# Mutations in a minibinder against a RING-type E3 ubiquitin transferase

The target is a RING-type E3 ubiquitin transferase, possibly a single domain of the full protein. Its binding site consists mainly of loops, with contributions from strands and helices.

Target sequence: MTLDPMRYLEIEEYRKQNGCRAWLYSKEFRKQAELFQMDIEQSQNQNLKCSVCNNYLNVAPVMTSDDGTVNKCGRCLFREPILNNRNTLYESIGAKLNFPCAHEDCTDRISWPEVQKHERSCRHRKIECPFWNCRDKGLDFVIMNDISHFETCHPGSLHKDKLTLSLQNVTHLQSFMKLLMVNDTPFLIMVHCIKFGEMVLIGVYNFDSKIYDYEIKMYSDQHNRRYLVFKERVFLYAEDQHCLYCLQNICELQTHRFSKKYPDMQKDKYKYYAKIDTMCTKNVLITENVLFEIVIREKQDVKAENSSSER

Starting 68-residue binder: SVKEVMDDAIRDFAEAKGLDFDEIKKFFSEEYYQGYYDILVRRKGLSKEEALAKLREKVDRDLEELYP

Structure prediction before any mutation:
């Protein structure tokens, strides 16, 4: 969105005469911010919306056509039409506004600096099925509210409360995914058996903005007296990452088009996983079941805990 | 197809090394390599031909890791 052409010229003349910092403290700036905020609250503000995606112009850079009739948010920067004019005047006003969330059914009002962070973690966001071999092409759903897709298309991969994995043939290369429901909250579980029995990688991912930890107990199914415990942080599932393997930091695609954009992901390729050195049997044909019990807990509220202990 | 690429790679390796195809194949999951291929095509935008070429390279690397 751009300001009305006549208003734009008046404001640019003011900024030219008085400087950009003076603009931010001016009465005219406050007036414009109040007017735009009222337009947002009245939901009658099509001129504050991106011409490409129809979301609010609340992600920088905001690009505009020469005549001001086409405006693009930063979400659509590389989508047609390509525009060359960045509207920094509008961005200065926008930085003071609160916007509705772009996701349908979300009632949150989000300030400009928090828009991208919120949209990535909003519980109302629609996602494609995270299972890489899913046959339901192109269907989006709000996983926090609707797991019917998994009940229909992936019933063997849906679990409740805790997940116990019995891994046979850990020496075989294999990867699979599970969806674990804990207190009606979905979590994606990714399992990779790599290095022909030397390593099992387990990743746990959430779809909301809450913070979680998880615990893995590893033991033999023949003896429950000895076990190992691993504790890791649940990470946010994010579709805008390079690939599911890059989310897990084990991407093996040297020529992937985004690999040059994320060079520091190669420093710690197991960053988003519990790395479990499994027993490597010397007799590959004789395998015992290794059991992994996964329990997810919401991380304790540090503020509430600190307040109690300070007494 | 993914199975054909896998089997061809394993067979070529087994013949070159004098190993039994079935003993090698048991360590290699079609589902694992189907997942690898699907990521290349559906998420990374490679053509089917490009994805199968990358898949063959992946299988060959895994074979060398198993039997260096």
């Amino acid at each position: 969105m751009t300001l009305d052409p006549m208003r734009y010229l008046e404001i640019e003349e003011y900024r030219k005469q008085n400087g950009c910092r003076a603009w931010l403290y001016s009465k005219e700036f406050r007036k414009q911010a109040e007017l735009f905020q009222m337009d947002i609250e009245q939901s009658q503000n099509q001129n504050l919306k991106c011409s490409v995606c129809n979301n609010y112009l609340n992600v920088a850079p905001v690009m505009t056509s020469d005549d001001g009739t086409v405006n693009k948010c930063g979400r659509c920067l590389f989508r047609e039409p390509i525009l060359n004019n960045r509207n920094t005047l509008y961005e200065s006003i926008g930085a003071k506004l609160n916007f509705p969330c772009a996701h349908e059914d979300c009632t949150d009002r989000i300030s400009w600096p928090e828009v991208q962070k919120h949209e990535r973690s909003c519980r109302h966001r629609k996602i494609e099925c995270p299972f890489w071999n899913c046959r339901d092409k192109g269907l989006d759903f709000v996983i926090m509210n609707d797991i019917s897709h998994f009940e229909t298309c992936h019933p063997g991969s849906l679990h409740k409360d805790k997940l116990t994995l019995s891994l046979q043939n850990v020496t075989h290369l294999q990867s699979f995914m599970k969806l674990l429901m804990v207190n009606d909250t979905p979590f994606l579980i990714m399992v990779h058996c790599i290095k022909f029995g030397e390593m099992v990688l387990i990743g746990v991912y959430n779809f909301d903005s809450k913070i979680y930890d998880y615990e893995i107990k590893m033991y033999s199914d023949q003896h429950n007296r000895r076990y190992l415990v691993f504790k890791e942080r649940v990470f946010l599932y994010a579709e805008d990452q390079h690939c599911l393997y890059c989310l897990q930091n084990i991407c093996e695609l040297q020529t992937h088009r985004f690999s040059k954009k994320y060079p520091d992901m190669q420093k710690d390729k197991y960053k988003y996983y519990a790395k479990i050195d499994t027993m490597c049997t010397k007799n590959v044909l004789i395998t015992e079941n290794v059991l992994f019990e996964i329990v997810i807990r919401e991380k304790q509220d540090v503020k509430a805990e600190n307040s109690s202990s300070e007494r | 197809s993914v199975k054909e690429v896998m089997d061809d790679a394993i067979r070529d390796f087994a013949e070159a090394k004098g190993l039994d195809f079935d003993e090698i194949k048991k360590f290699f999951s079609e589902e694992y390599y189907q997942g690898y291929y699907d990521i290349l095509v559906r998420r990374k935008g490679l053509s089917k031909e490009e994805a199968l070429a990358k898949l063959r390279e992946k299988v060959d690397r895994d074979l060398e890791e198993l039997y260096p």

None of these binders has been made or assayed, so all structures and outcomes are computational predictions. Each candidate mutates the parent sequence, meaning the best binder up to that point.

## 1. p.Lys26Glu and p.Arg43Asp

Binder Lys26, in helix 2, hydrogen-bonds through its backbone to target His172, while loop residue Arg43 hydrogen-bonds to the backbone of target Cys129. When both mutations are applied, contact with the target should weaken. No reliable pose emerges. Aspartate cannot replace arginine as a hydrogen-bond donor, although either charge reversal could be responsible.

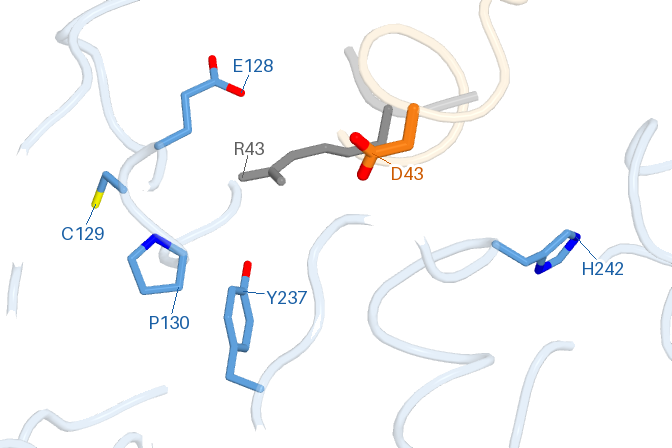
p.Arg43Asp overlaid on the parent pose near target Glu128 and Cys129, with the old side chain gray, the new one orange and target residues blue. The close-ups each come from a single predicted structure, whose polar contacts are dashed; the text goes by what most predictions agree on, which may be fewer bonds.

## 2. p.Tyr36Arg and p.Leu66Lys

Binder Tyr36, in helix 3, has no stable target contact, and Leu66, in helix 4, rests on target Phe196. Predicted affinity improves, making this the parent sequence.

Arg36 only grazes target Glu252, and Lys66 still lies against Phe196, presumably through its aliphatic stem. Binder Phe28 gains target Leu173, but binder Tyr32 leaves target Ser175. Binder Arg42 and Arg43 lose hydrogen bonds to the backbone of target Trp132 and Cys129, and Arg42 approaches the similarly charged target Lys137. These mixed changes do not clearly explain the gain.

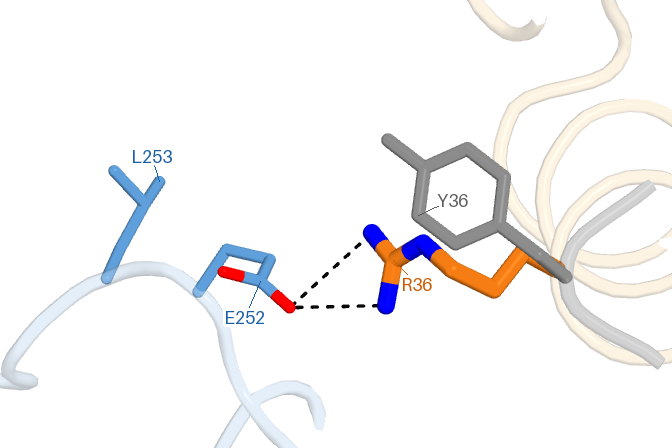
p.Tyr36Arg beside target Glu252 and Leu253.

## 3. p.Phe27Met and p.Lys66Tyr

Binder Phe27, in helix 2, nestles against target Thr171, His172 and Phe196 and shares a backbone hydrogen bond with Leu173. Binder Lys66 also touches Phe196. Compared with the parent sequence, this pair produces much looser predicted binding, with no dependable pose. Flexible methionine may substitute poorly for a flat ring, though the bulkier Tyr66 could also contribute.

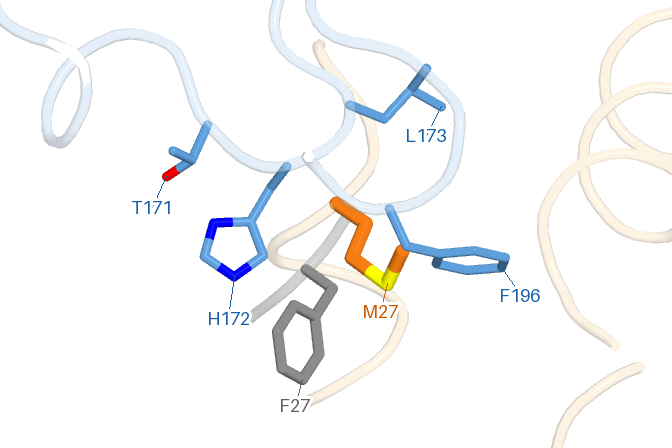
p.Phe27Met among target Thr171, His172, Leu173 and Phe196.

## 4. p.Phe27Met and p.Tyr32Glu

Binder Phe27 occupies the patch by target Phe196, and Tyr32, in helix 3, covers target Leu173 and Gln174. Together, the mutations are expected to impair binding severely. The binder cannot be placed with confidence. Two rings are removed, and a carboxylate probably suits the leucine surface poorly.

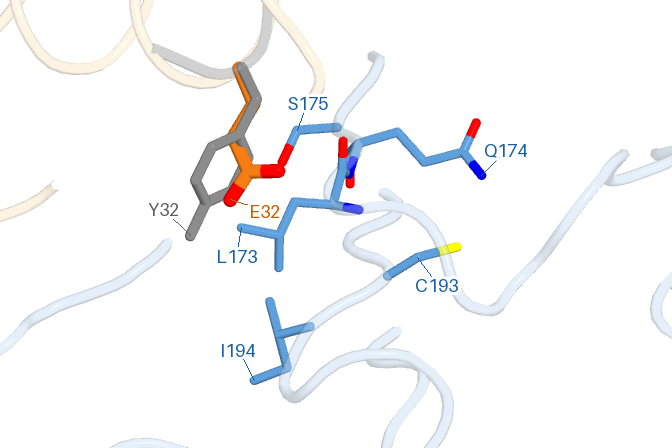
p.Tyr32Glu overlaid on the parent pose near target Leu173, Gln174 and Ser175.

## 5. p.Glu31Ala and p.Tyr32Val

In helix 3, binder Glu31 brushes target Asn133 and Ser175, while Tyr32 lies on Leu173 and Gln174. With these mutations, the modelled hold on the target loosens greatly, and the pose becomes uncertain. Valine is nonpolar but may be too short to replace the ring, and it favors helices less.

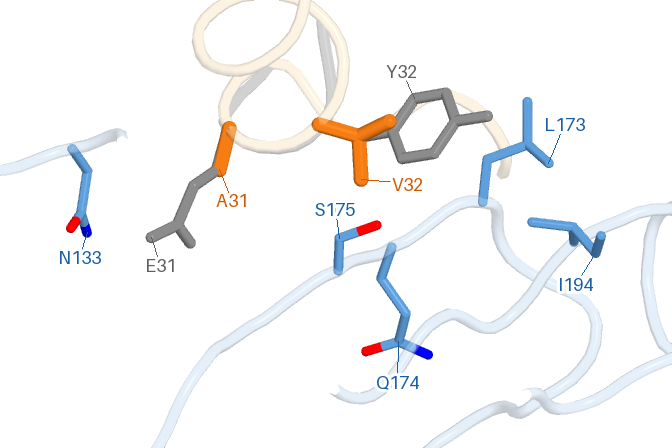
p.Tyr32Val and p.Glu31Ala overlaid on the parent pose near target Asn133, Leu173 and Ser175.

## 6. p.Glu31Val and p.Ile39Thr

Binder Glu31 meets target Asn133 and Ser175 only lightly, and Ile39, also in helix 3, has no persistent contact in this parent. The variant shows sharply reduced predicted binding and no reliable pose. Lost contacts hardly explain this, but valine and a polar, β-branched threonine may unsettle the helix.

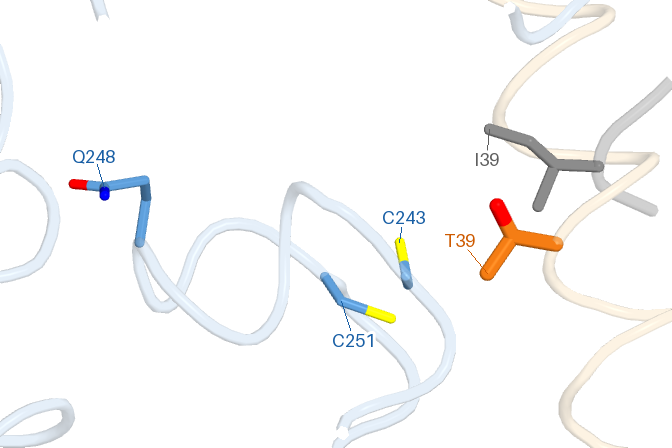
p.Ile39Thr near target Cys243, Gln248 and Cys251.

## 7. p.Tyr32His and p.Lys66Arg

Binder Tyr32 rests against target Leu173 and Gln174, and Lys66 against target Phe196. When these mutations are applied, contact should weaken substantially. No trustworthy placement results. Although both changes look conservative, the smaller, more polar histidine may cover Leu173 inadequately; the effect of Arg66 cannot be separated out.

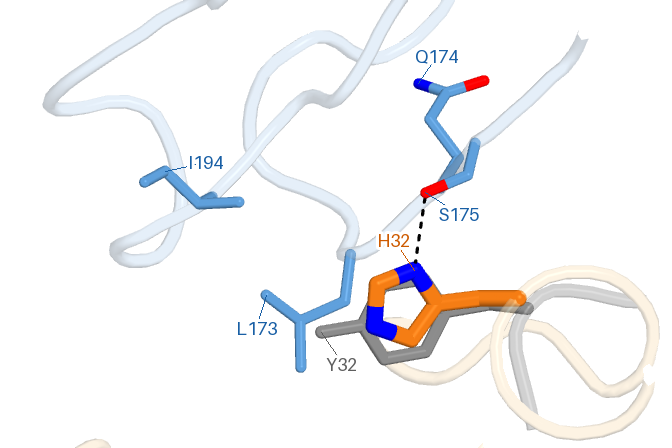
p.Tyr32His beside target Leu173, Gln174 and Ser175.

## 8. p.Tyr33Trp and p.Ile39Asn

Binder Tyr33, in helix 3, skims target Leu173, and Ile39 lacks a regular partner. Computed affinity worsens greatly, leaving the pose unresolved. Tryptophan may crowd the interface, or polar asparagine, a poor helix former, may be unsuitable at position 39.

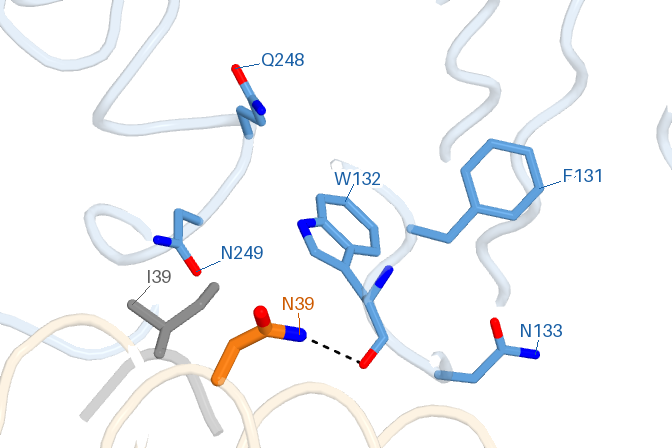
p.Ile39Asn near target Trp132, Gln248 and Asn249.

## 9. p.Lys26Tyr and p.Arg42Asn

The backbone of binder Lys26 bonds to target His172, while Arg42, in helix 3, lies against target Lys137 despite their shared charge. Relative to the parent sequence, the pair gives far looser predicted binding and no credible pose. The contacts offer little explanation, since tyrosine could keep the backbone bond and asparagine removes an apparent repulsion.

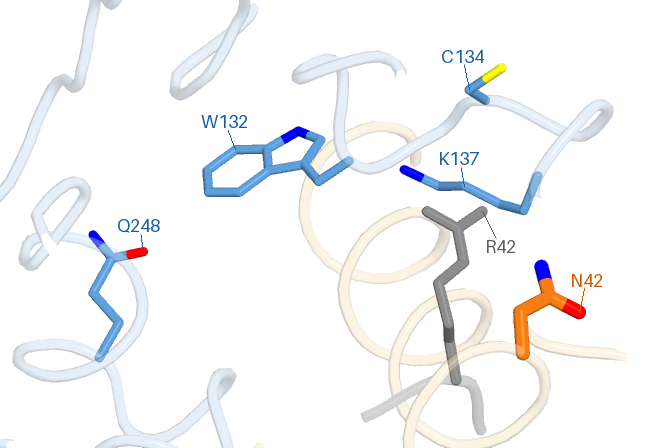
p.Arg42Asn near target Trp132, Cys134 and Lys137.

## 10. p.Ser29Val and p.Tyr32Trp

Binder loop residue Ser29 shares a backbone hydrogen bond with target Leu173 and touches Gln174, and Tyr32 contacts both. The mutations are predicted to impair binding heavily, and no pose is well supported. Tryptophan may be too large here, or branched valine may distort the loop.

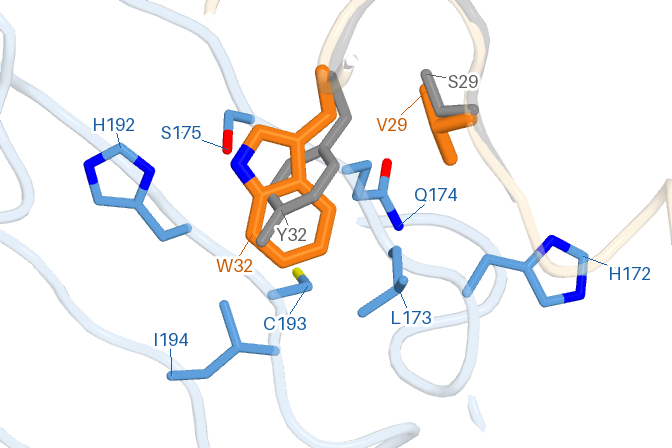
p.Tyr32Trp and p.Ser29Val overlaid on the parent pose near target His172, Leu173 and Gln174.

## 11. p.Phe27Lys and p.Arg36Tyr

Binder Phe27 sits against target Thr171, His172 and Phe196, whereas Arg36 just reaches target Glu252. With this pair, the computed hold loosens markedly, and the binder's position is uncertain. A charged chain probably replaces aromatic packing poorly, and position 36 also reverts to its starting residue.

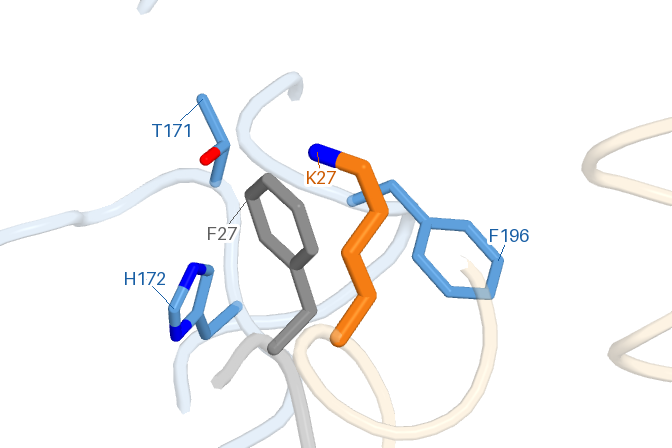
p.Phe27Lys beside target Thr171, His172 and Phe196.

## 12. p.Lys3Glu and p.Gly35Pro

Binder Lys3, in helix 1, has no lasting target contact, and Gly35, in helix 3, grazes target Trp132. The variant shows improved predicted binding and becomes the parent sequence.

Pro35 now packs against Trp132, while Glu3 still has no steady partner. Binder Ser29 gains a hydrogen bond to the backbone of target Leu173, and binder Arg36 gains one to target Ser175. Proline often disrupts helices, but here its ring plausibly gives the indole a nonpolar surface that glycine lacks. Glu3 may also help indirectly.

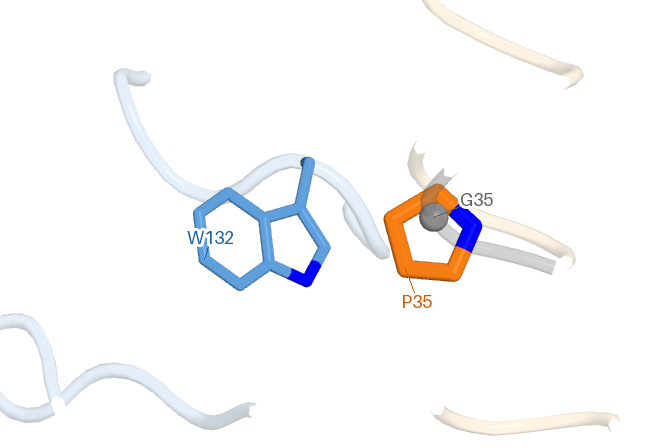
p.Gly35Pro beside target Trp132.

## 13. p.Ser29Arg and p.Glu31Ser

Binder Ser29 hydrogen-bonds to the backbone of target Leu173, and Glu31 lightly touches target Ser175. When both are mutated, contact should weaken greatly. No convincing pose remains. Arginine is probably too long to reproduce serine's close bond, though losing Glu31 may matter too.

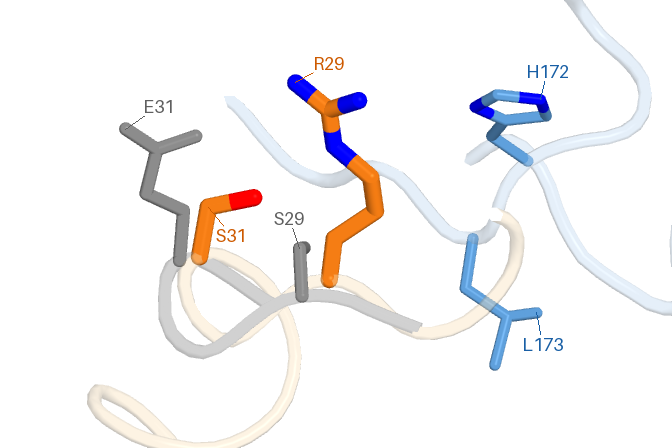
p.Ser29Arg and p.Glu31Ser overlaid on the parent pose near target His172 and Leu173.

## 14. p.Phe27Tyr and p.Ile39Ala

Binder Phe27 contacts target Thr171, His172 and Phe196, with its backbone bonded to Leu173. In this parent, Ile39 rests on target Tyr245 and Ile250. Predicted affinity improves, and both mutations enter the parent sequence.

Tyr27 and Ala39 keep these contacts. Binder Pro35 additionally reaches target Ile250, and binder Arg36 and Leu40 settle against target Glu252. Tyrosine preserves the ring that methionine and lysine lack, while small, helix-favoring alanine may let helix 3 sit closer. Neither mutation is tested alone.

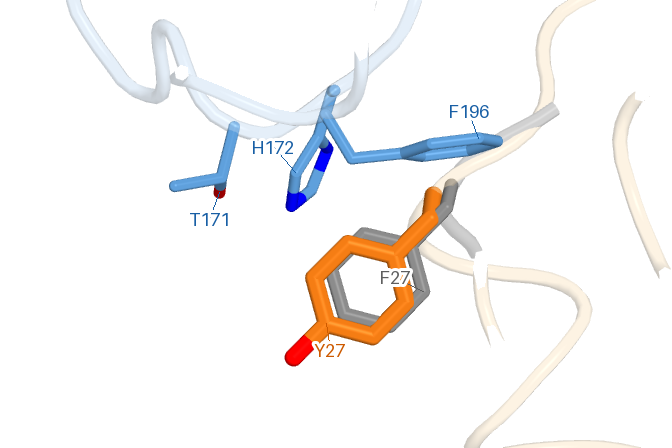
p.Phe27Tyr among target Thr171, His172 and Phe196.

## 15. p.Pro35Gly and p.Arg36Tyr

Binder Pro35 lies against target Trp132 and Ile250. Binder Arg36 hydrogen-bonds to target Ser175, His192 and the Asn249 backbone, packs against Ile250 and Glu252, and forms a salt bridge with Glu252. Compared with the parent sequence, these reversions produce far looser predicted binding.

The pose shifts, with Gly35 scarcely reaching Trp132 and Tyr36 retaining only Ile250. Binder Ser29 trades its bond to target Leu173 for contact with Gln174, binder Ala39 leaves target Ile250, and binder Leu40 leaves target Glu252. Losing both the proline surface and the arginine network probably unseats helix 3.

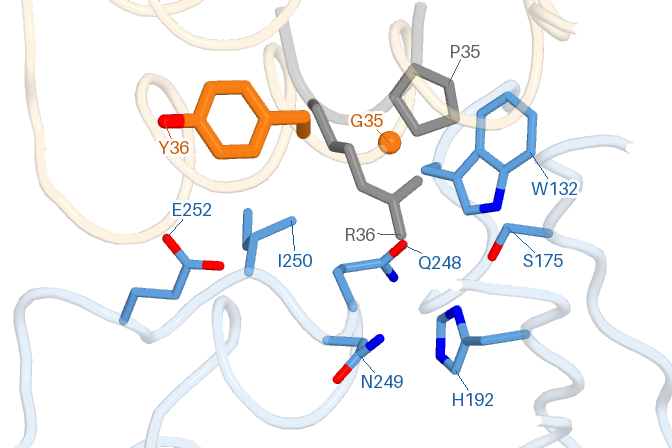
p.Arg36Tyr and p.Pro35Gly near target Trp132, Ser175, His192, Ile250 and Glu252.

## Final design and target preferences

Candidate 14 is the best overall, with a confidently modelled interface and far better predicted binding than the start. It carries p.Lys3Glu, p.Phe27Tyr, p.Gly35Pro, p.Tyr36Arg, p.Ile39Ala and p.Leu66Lys.

Final sequence: SVEEVMDDAIRDFAEAKGLDFDEIKKYFSEEYYQPRYDALVRRKGLSKEEALAKLREKVDRDLEEKYP

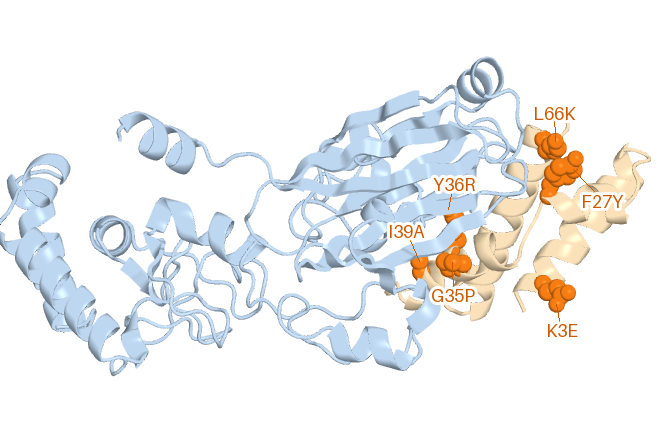
The final complex, with the target pale blue, the binder pale orange and side chains that differ from the start as orange spheres.

Because mutations come in pairs, individual preferences remain inferences. Around target Leu173 and Phe196, the predictions favor an aromatic ring at binder position 27, small hydrogen-bonding Ser29 and Tyr32, with Phe28 and Lys66 adding packing. Toward target Trp132, Tyr245 and Ile250, they favor compact, nonpolar Pro35 and Ala39. Binder Arg36 supplies the length, donors and charge to link target Ser175, His192 and Glu252. Additional salt bridges join binder Lys58 and Arg61 to target Glu252, and binder Glu65 to target Lys195.

The predictions disfavor nonaromatic residues at binder position 27, larger ones at 29, polar ones at 39 and the joint reversal of 35 and 36. Every candidate replacing Glu31 or Tyr32 also fares much worse, even when position 32 keeps a ring.